The target is an adenine methyltransferase from Gammaproteobacteria, possibly one domain of a larger protein. Its binding site here is a spread of loops and neighboring helices, offering aromatic side chains to pack against and exposed backbone for hydrogen bonds.

Target sequence: MTKANSNKLAYIGAKPGTSEEKKRDSDAWFTPPEYIDSVRTVLGGIDLDPFSSERANEIVRATKIFTIDNSAFDNDWNVGDKVKVFMNPPYSAGLCGRSVNRFIDQYDAHKFVEGIVLANNATDTRWFSALVNHCSAICFTNHRISFWNADRKNISGNTRGQAFFYFGKNSMKFKKTFEKHGFVMFPAK

Starting minibinder, 66 residues: QLTEEQQEFLEFMASQAPFVLRFAEGEAADLYKKAIELYNAGKYEEANEVFEEEQELDEAENRIDN

Backbone model:
Amino acid sequence: MTKANSNKLAYIGAKPGTSEEKKRDSDAWFTPPEYIDSVRTVLGGIDLDPFSSERANEIVRATKIFTIDNSAFDNDWNVGDKVKVFMNPPYSAGLCGRSVNRFIDQYDAHKFVEGIVLANNATDTRWFSALVNHCSAICFTNHRISFWNADRKNISGNTRGQAFFYFGKNSMKFKKTFEKHGFVMFPAK
Amino acid sequence: QLTEEQQEFLEFMASQAPFVLRFAEGEAADLYKKAIELYNAGKYEEANEVFEEEQELDEAENRIDN
């Protein structure tokens, strides 16, 4: 039953883990596959993962990725026909806001046609407001997302709940697919 | 002595290192770099405290002005 994980990078330095305690290459912490499966169901596939790595993409399996060496900040996101984007941005040091702003700018410029963003419930931030104000639908999860590490063990990424933000024209498909993960809301217009 | 939740937080925060070290600047990035140096030195309780400070500063810097 296991499926794809999120596009997070994992760094496991000297921290003890399993009895083998082996250093892992910069493995990302991954979103559990049930959420990635729902993203694929809504989007029909993932054409671009803008904050990824080769290791993370073994799980997300996007057609194209941007990485630390080929940055989403510097590249045009129009990487194919009718591009579908899944973004789980870096969360530290102002990068979440930069990533959100980039996503919205690329969407408004029609560089992709549909997308889903996974982010923390930081409702008092400018970037959270930007997502709410530009998205088509929101799913607030009813559980904190426990990310997987390289050993496929559940690891919580923070002390907050998360939300999925849908950008596109298929809000009812998003609602039907994601309502098992929480409650879905449509921003008033 | 870190709780299980604190250990999970620490591992998640450290996972951000490739992106933060490459792209981030400013006070929150400086705190992050300090925390990752402590983490790499095996000083996990200290690293956890500095990562929490980084997250508080980052949120404050992103907070909507009243």

The binder's first helix laid Phe12, Phe19 and Phe23 across the site, while its third helix and tail ran along target residues Asp124 to Trp127. Each variant was made from the running best, initially this design, and compared with it. Nothing was measured in a lab: every structure and outcome here is a computed prediction.

Incorporating E11G was predicted to leave affinity about the same. In the first helix, Glu11 had only grazed the target's Ile155. With glycine there, the pose shifted and the backbone hydrogen-bonded to target Trp29, but to no clear advantage, so the starting design stayed.

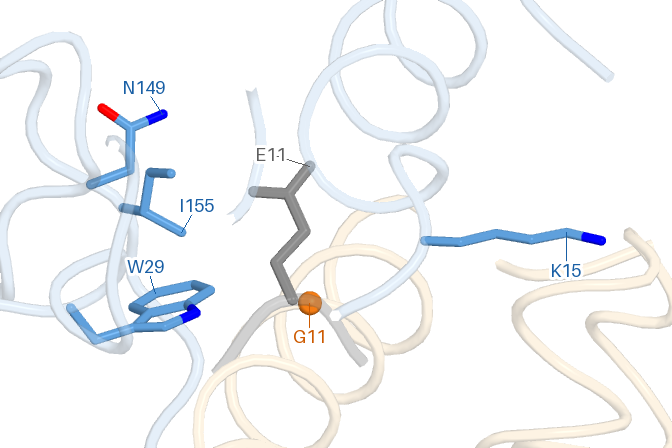
E11G, with the old side chain in gray, the new residue in orange and target Lys15, Trp29, Asn149 and Ile155 in blue. Throughout, dashed lines are the polar contacts of just the one model drawn; the discussion ignores those that don't recur across predictions.

The way I see it, combining E5S, E8F, S15L and D58I was a large loss for predicted binding. Binder Glu5 had no steady partner, but Glu8 had rested on target Ile155, Ser15 on target Trp29, and Asp58 had hydrogen-bonded to the target's Gly94 backbone. The variant could not be placed reliably, so crowding by leucine and loss of that bond are only candidate explanations.

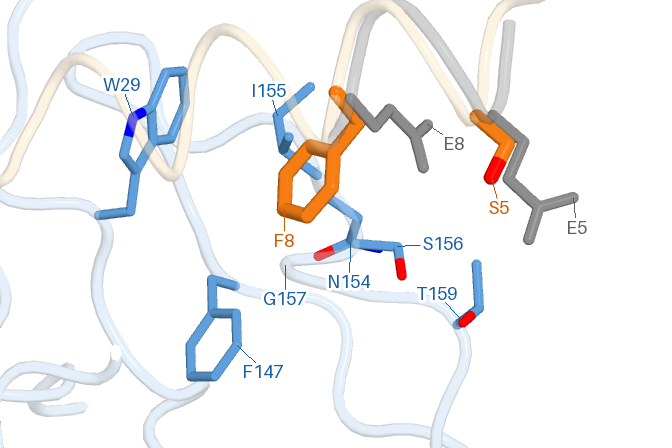
E8F and E5S laid onto the earlier pose, near target Trp29, Phe147, Ile155 and Thr159.

The computed effect of A14R on binding was neutral. Neither side chain at this first-helix position held a steady target contact. As the pose shifted, binder Arg22 gained packing on target Ile68, while binder Phe12 and Val20 left target Phe147 and Ser92, perhaps an even trade.

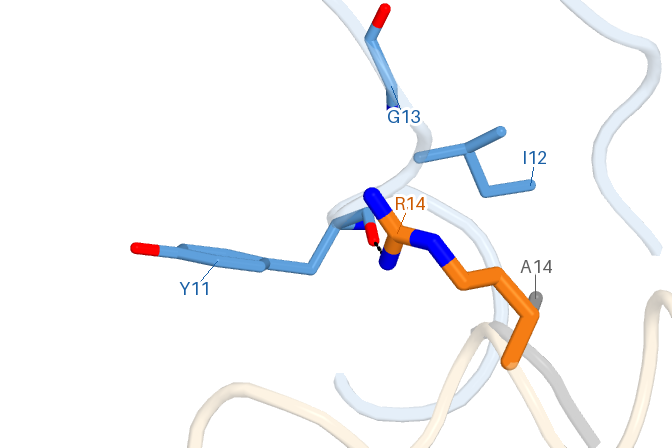
A14R with target Tyr11, Ile12 and Gly13.

Incorporating N62E, at the end of the third helix, was predicted to reduce affinity. Like asparagine, glutamate lay against target Thr125 and Trp127 and made a backbone-to-backbone hydrogen bond with target Arg126. The substitution added a negative charge and the pose moved, but the contacts do not explain the decline.

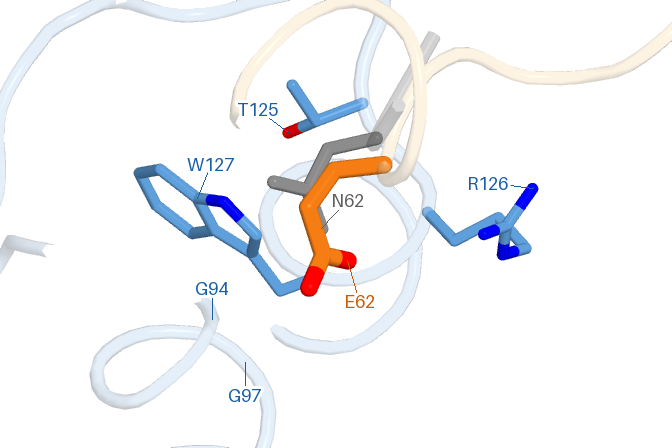
N62E with target Thr125, Arg126 and Trp127.

I read Q7Y, F12L, A24V and Y44Q together as a heavy loss for modelled binding, with no dependable pose. Binder Gln7 and Tyr44 had made little or no contact, and Ala24 had sat on target Leu95. Binder Phe12 had nestled among target Trp29, Tyr91, Phe147 and Gly157, so losing its ring is a plausible cause, though it was not tested alone.

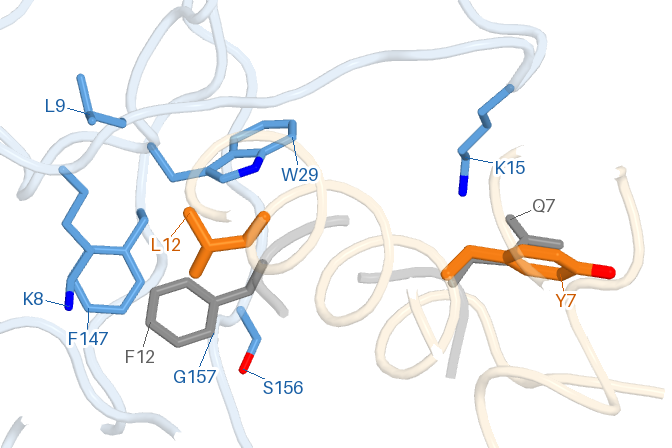
F12L and Q7Y laid onto the earlier pose, near target Lys8, Trp29, Phe147 and Gly157.

The predicted effect of E8F, P18N, V20T and Y44W was strongly detrimental. In a shifted pose, binder position 8 left target Ile155 for Glu58 and Ile59, and the new Trp44 met target Asp151. Binder Thr20 kept valine's partners, but Asn18 only brushed target Ile68. Binder Phe12 lost target Trp29, Tyr91 and Phe147, suggesting that the new contacts were a poor exchange for that aromatic cluster.

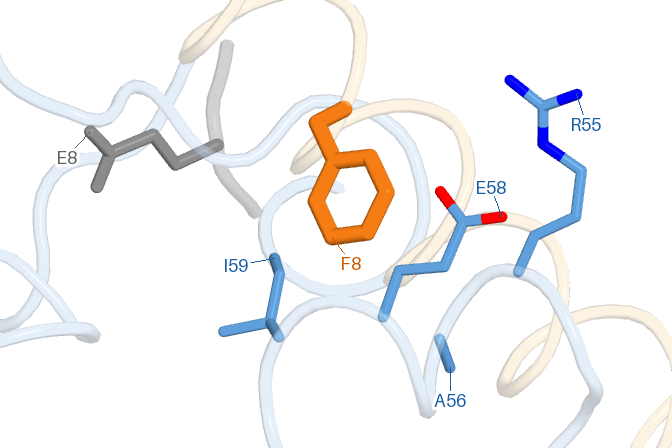
E8F with the old binder laid onto the new pose, near target Arg55, Ala56, Glu58 and Ile59.

Incorporating E8V, E11G, Y32H and N62E was predicted to boost affinity, and this variant became the running best. Binder Val8 sat on target Gly157 instead of Ile155, Gly11 grazed target Ile12, His32 touched target Ser92 more lightly than tyrosine had, and Glu62 kept asparagine's contacts. The shifted pose brought binder Gln16, Val20 and Asp58 into new contacts with the target's Ser92 and Ala93, which may explain the gain. Alone, E11G had been neutral and N62E unfavorable, so single results need not carry into a combination.

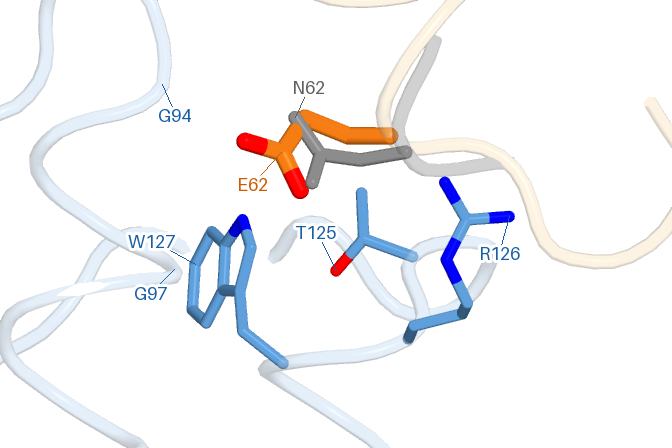
N62E with target Gly94, Thr125, Arg126 and Trp127.

As I see it, R22A was a gain for predicted binding, and it was carried forward. Alanine gave up arginine's hydrogen bond to the target's Ile68 backbone but still packed against that residue. Nearby in the first helix, Pro18 lost target Ile68 and Gln16 gained packing on target Tyr91. Perhaps holding a long, flexible arginine in place cost more than its bond returned.

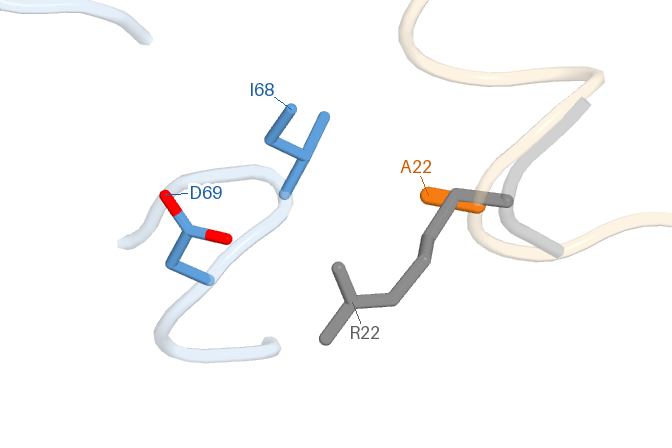
R22A with target Ile68 and Asp69.

The modelled effect of Q7M was neutral, and it was not kept. Binder Gln7 had only skimmed target Tyr11, and methionine found no lasting partner, as might be expected at the rim of an interface.

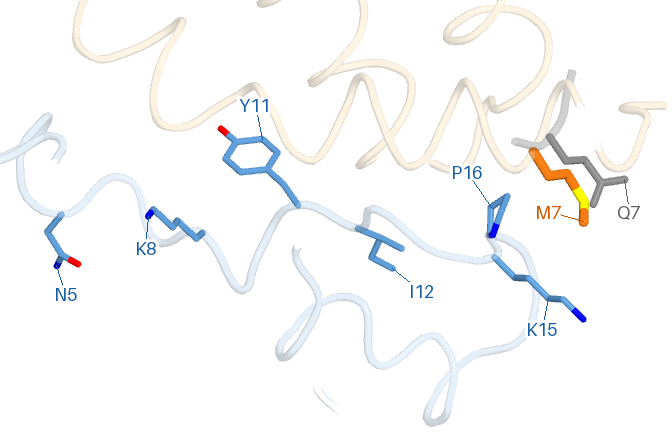
Q7M with target Lys8, Tyr11, Ile12 and Lys15.

Introducing E54D in the third helix lowered the expected affinity. Glutamate had lightly touched target Ser92 and Ala93, whereas the shorter aspartate held neither. The pose shifted and binder Gln16 lost its packing on target Tyr91, so the cost may have been indirect.

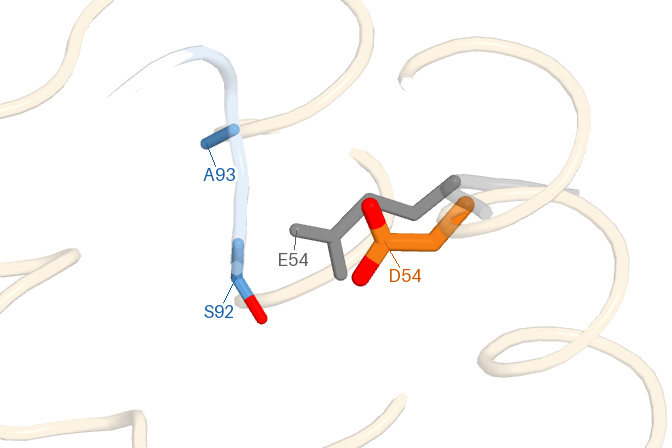
E54D with target Ser92 and Ala93.

To my eye, E54I was also a predicted loss. Isoleucine just brushed target Ser92, and new hydrogen bonds to that serine from binder His32 and Asp58 leave the decline unexplained. Since both a shorter acid and a hydrophobic residue fared worse, glutamate's combination of reach and charge may matter here.

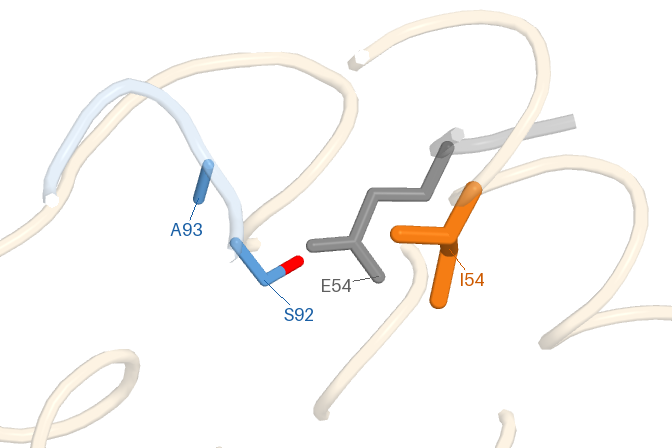
E54I with target Ser92 and Ala93.

The computed effect of A14R with L21Y was favorable, and both joined the running best. Binder Ala14 had scarcely reached target Asp27, whereas arginine packed against it and formed a salt bridge. Binder Leu21 had no steady partner, but tyrosine lay against target Asn7, Ala10 and Tyr11, with a backbone hydrogen bond to Asn7. Binder Ala17, Pro18 and Ile36 also settled onto that Tyr11. Extending the interface to this target helix probably helped, though neither substitution was tried alone in this background.

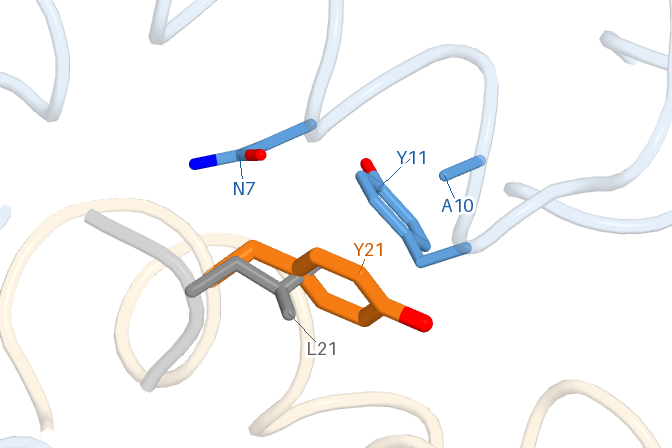
L21Y with target Asn7, Ala10 and Tyr11.

Incorporating Q16M and A22R was predicted to reduce affinity sharply. Methionine packed along target Pro90, Tyr91 and Ser92, but lacked the amide with which glutamine had bonded to that loop's backbone. Arginine regained its bond to target Ile68, reversing a favorable substitution, while binder Ala17 and Pro18 lost target Tyr11. Either change could have contributed.

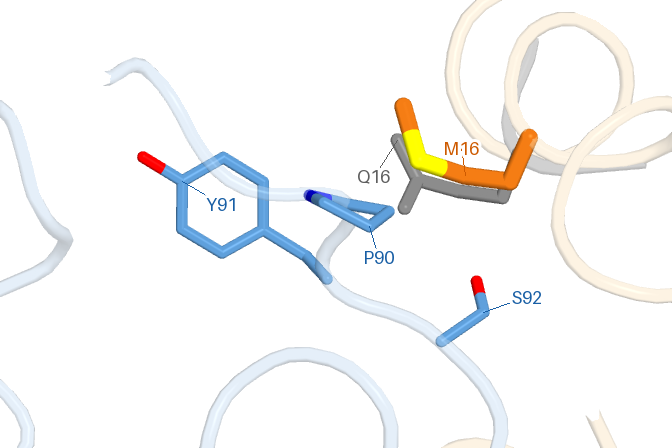
Q16M with target Pro90, Tyr91 and Ser92.

I count S15G as a large loss for predicted binding. Binder Ser15 had fitted against target Ala28 and Trp29, and the glycine variant gave no trustworthy pose. Removing the side chain may have both emptied that spot and loosened the first helix, which already carried Gly11 a turn away.

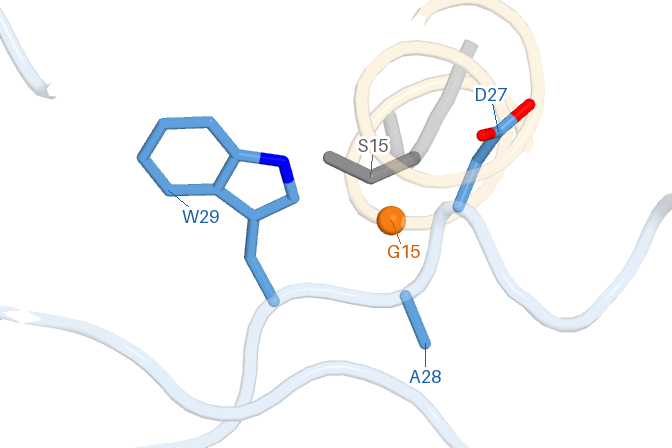
S15G laid onto the earlier pose, near target Asp27, Ala28 and Trp29.

The effect of F19V on modelled binding was severely detrimental. The binder's ring had spanned target Phe51, Ile68 and Pro90. Valine kept Pro90 and picked up target Leu95 but lost the others, suggesting it was too small to fill this hydrophobic patch.

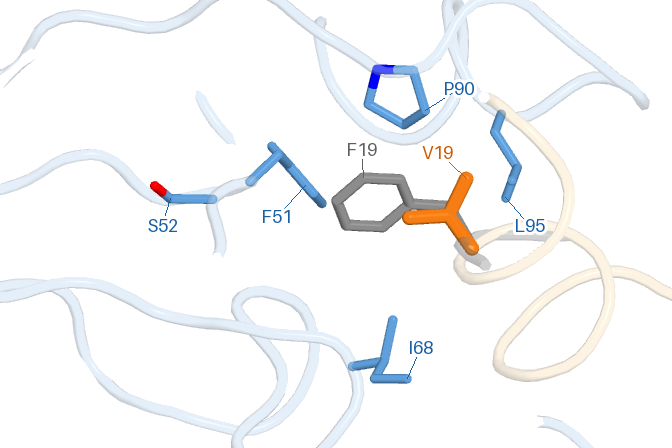
F19V with target Phe51, Ile68, Pro90 and Leu95.

Adding A17V and A24Q cut the expected affinity steeply and left the pose uncertain. Binder Ala17 had sat on target Tyr11, and Ala24, in the loop after the first helix, on target Leu95. These spots may lack room for larger side chains, although the two effects cannot be separated.

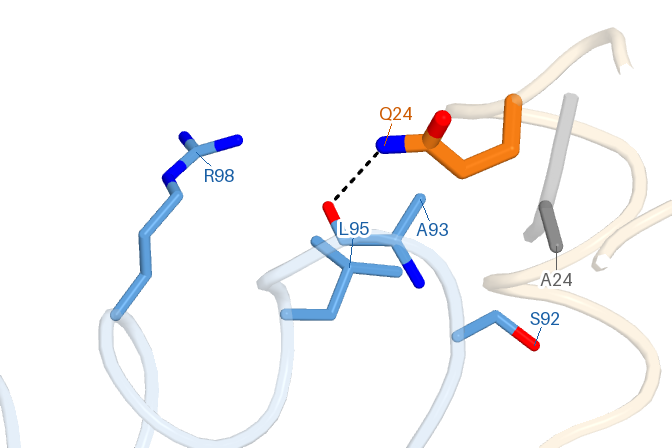
A24Q with target Ser92, Ala93, Leu95 and Arg98.

In my reading, V20N with D58V was a major loss for predicted binding. At binder position 20, packing on target Ser92 and Ala93 gave way to a hydrogen bond with Ser92. At position 58, valine could not replace aspartate's bond to the target's Ala93 backbone. The pose shifted and binder Tyr21 lost target Tyr11, so exchanging polar and nonpolar roles around this loop seems to have been a poor fit.

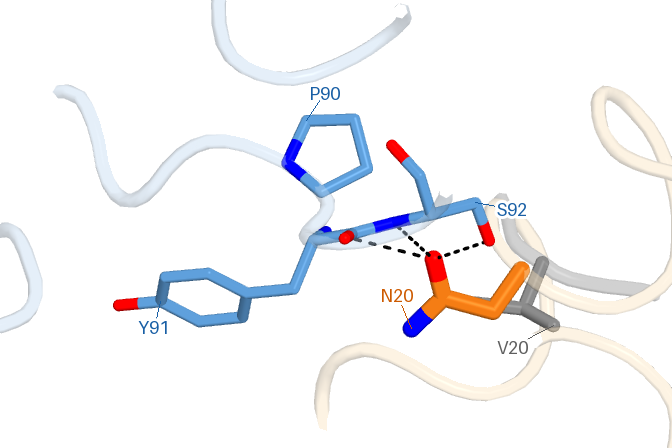
V20N with the old binder laid onto the new pose, near target Pro90, Tyr91 and Ser92.

The best design overall carried E8V, E11G, A14R, L21Y, R22A, Y32H and N62E. It was predicted to bind far better than the start, with a confidently modelled interface.

Final sequence: QLTEEQQVFLGFMRSQAPFVYAFAEGEAADLHKKAIELYNAGKYEEANEVFEEEQELDEAEERIDN

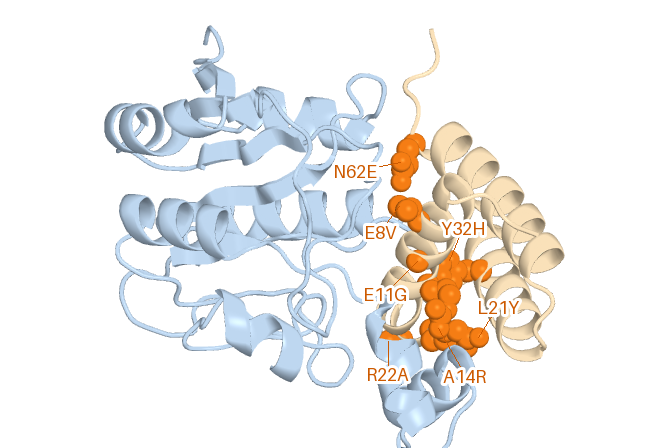
The final complex, with the target in pale blue, the binder in pale orange and side chains that differ from the start as orange spheres.

The predictions favor a binder whose first helix presents large aromatic rings: Phe12 against target Trp29 and Tyr91, Phe19 against target Phe51, Ile68 and Pro90, and Phe23 against target Ile68, Ser71 and Phe73. Around them, they favor compact binder residues, namely Ser15, Val20 and alanines at 17, 22 and 24, though only positions 15 and 22 were tested alone. Binder Arg14 and Tyr21, as a pair, extend the interface to target Asp27 and the helix bearing target Tyr11.

Where the target exposes backbone, the models prefer hydrogen-bonding partners: binder Gln16 and Asp58 for target Tyr91 to Ala93, with binder Glu54 close by, and binder residues 61 to 64 along target Asp124 to Trp127. They argue against shrinking binder Phe19, stripping Ser15 to glycine, and shortening Glu54 or making it hydrophobic. More tentatively, they disfavor enlarging the binder's contact alanines or trading its backbone-binding polar groups for greasy ones.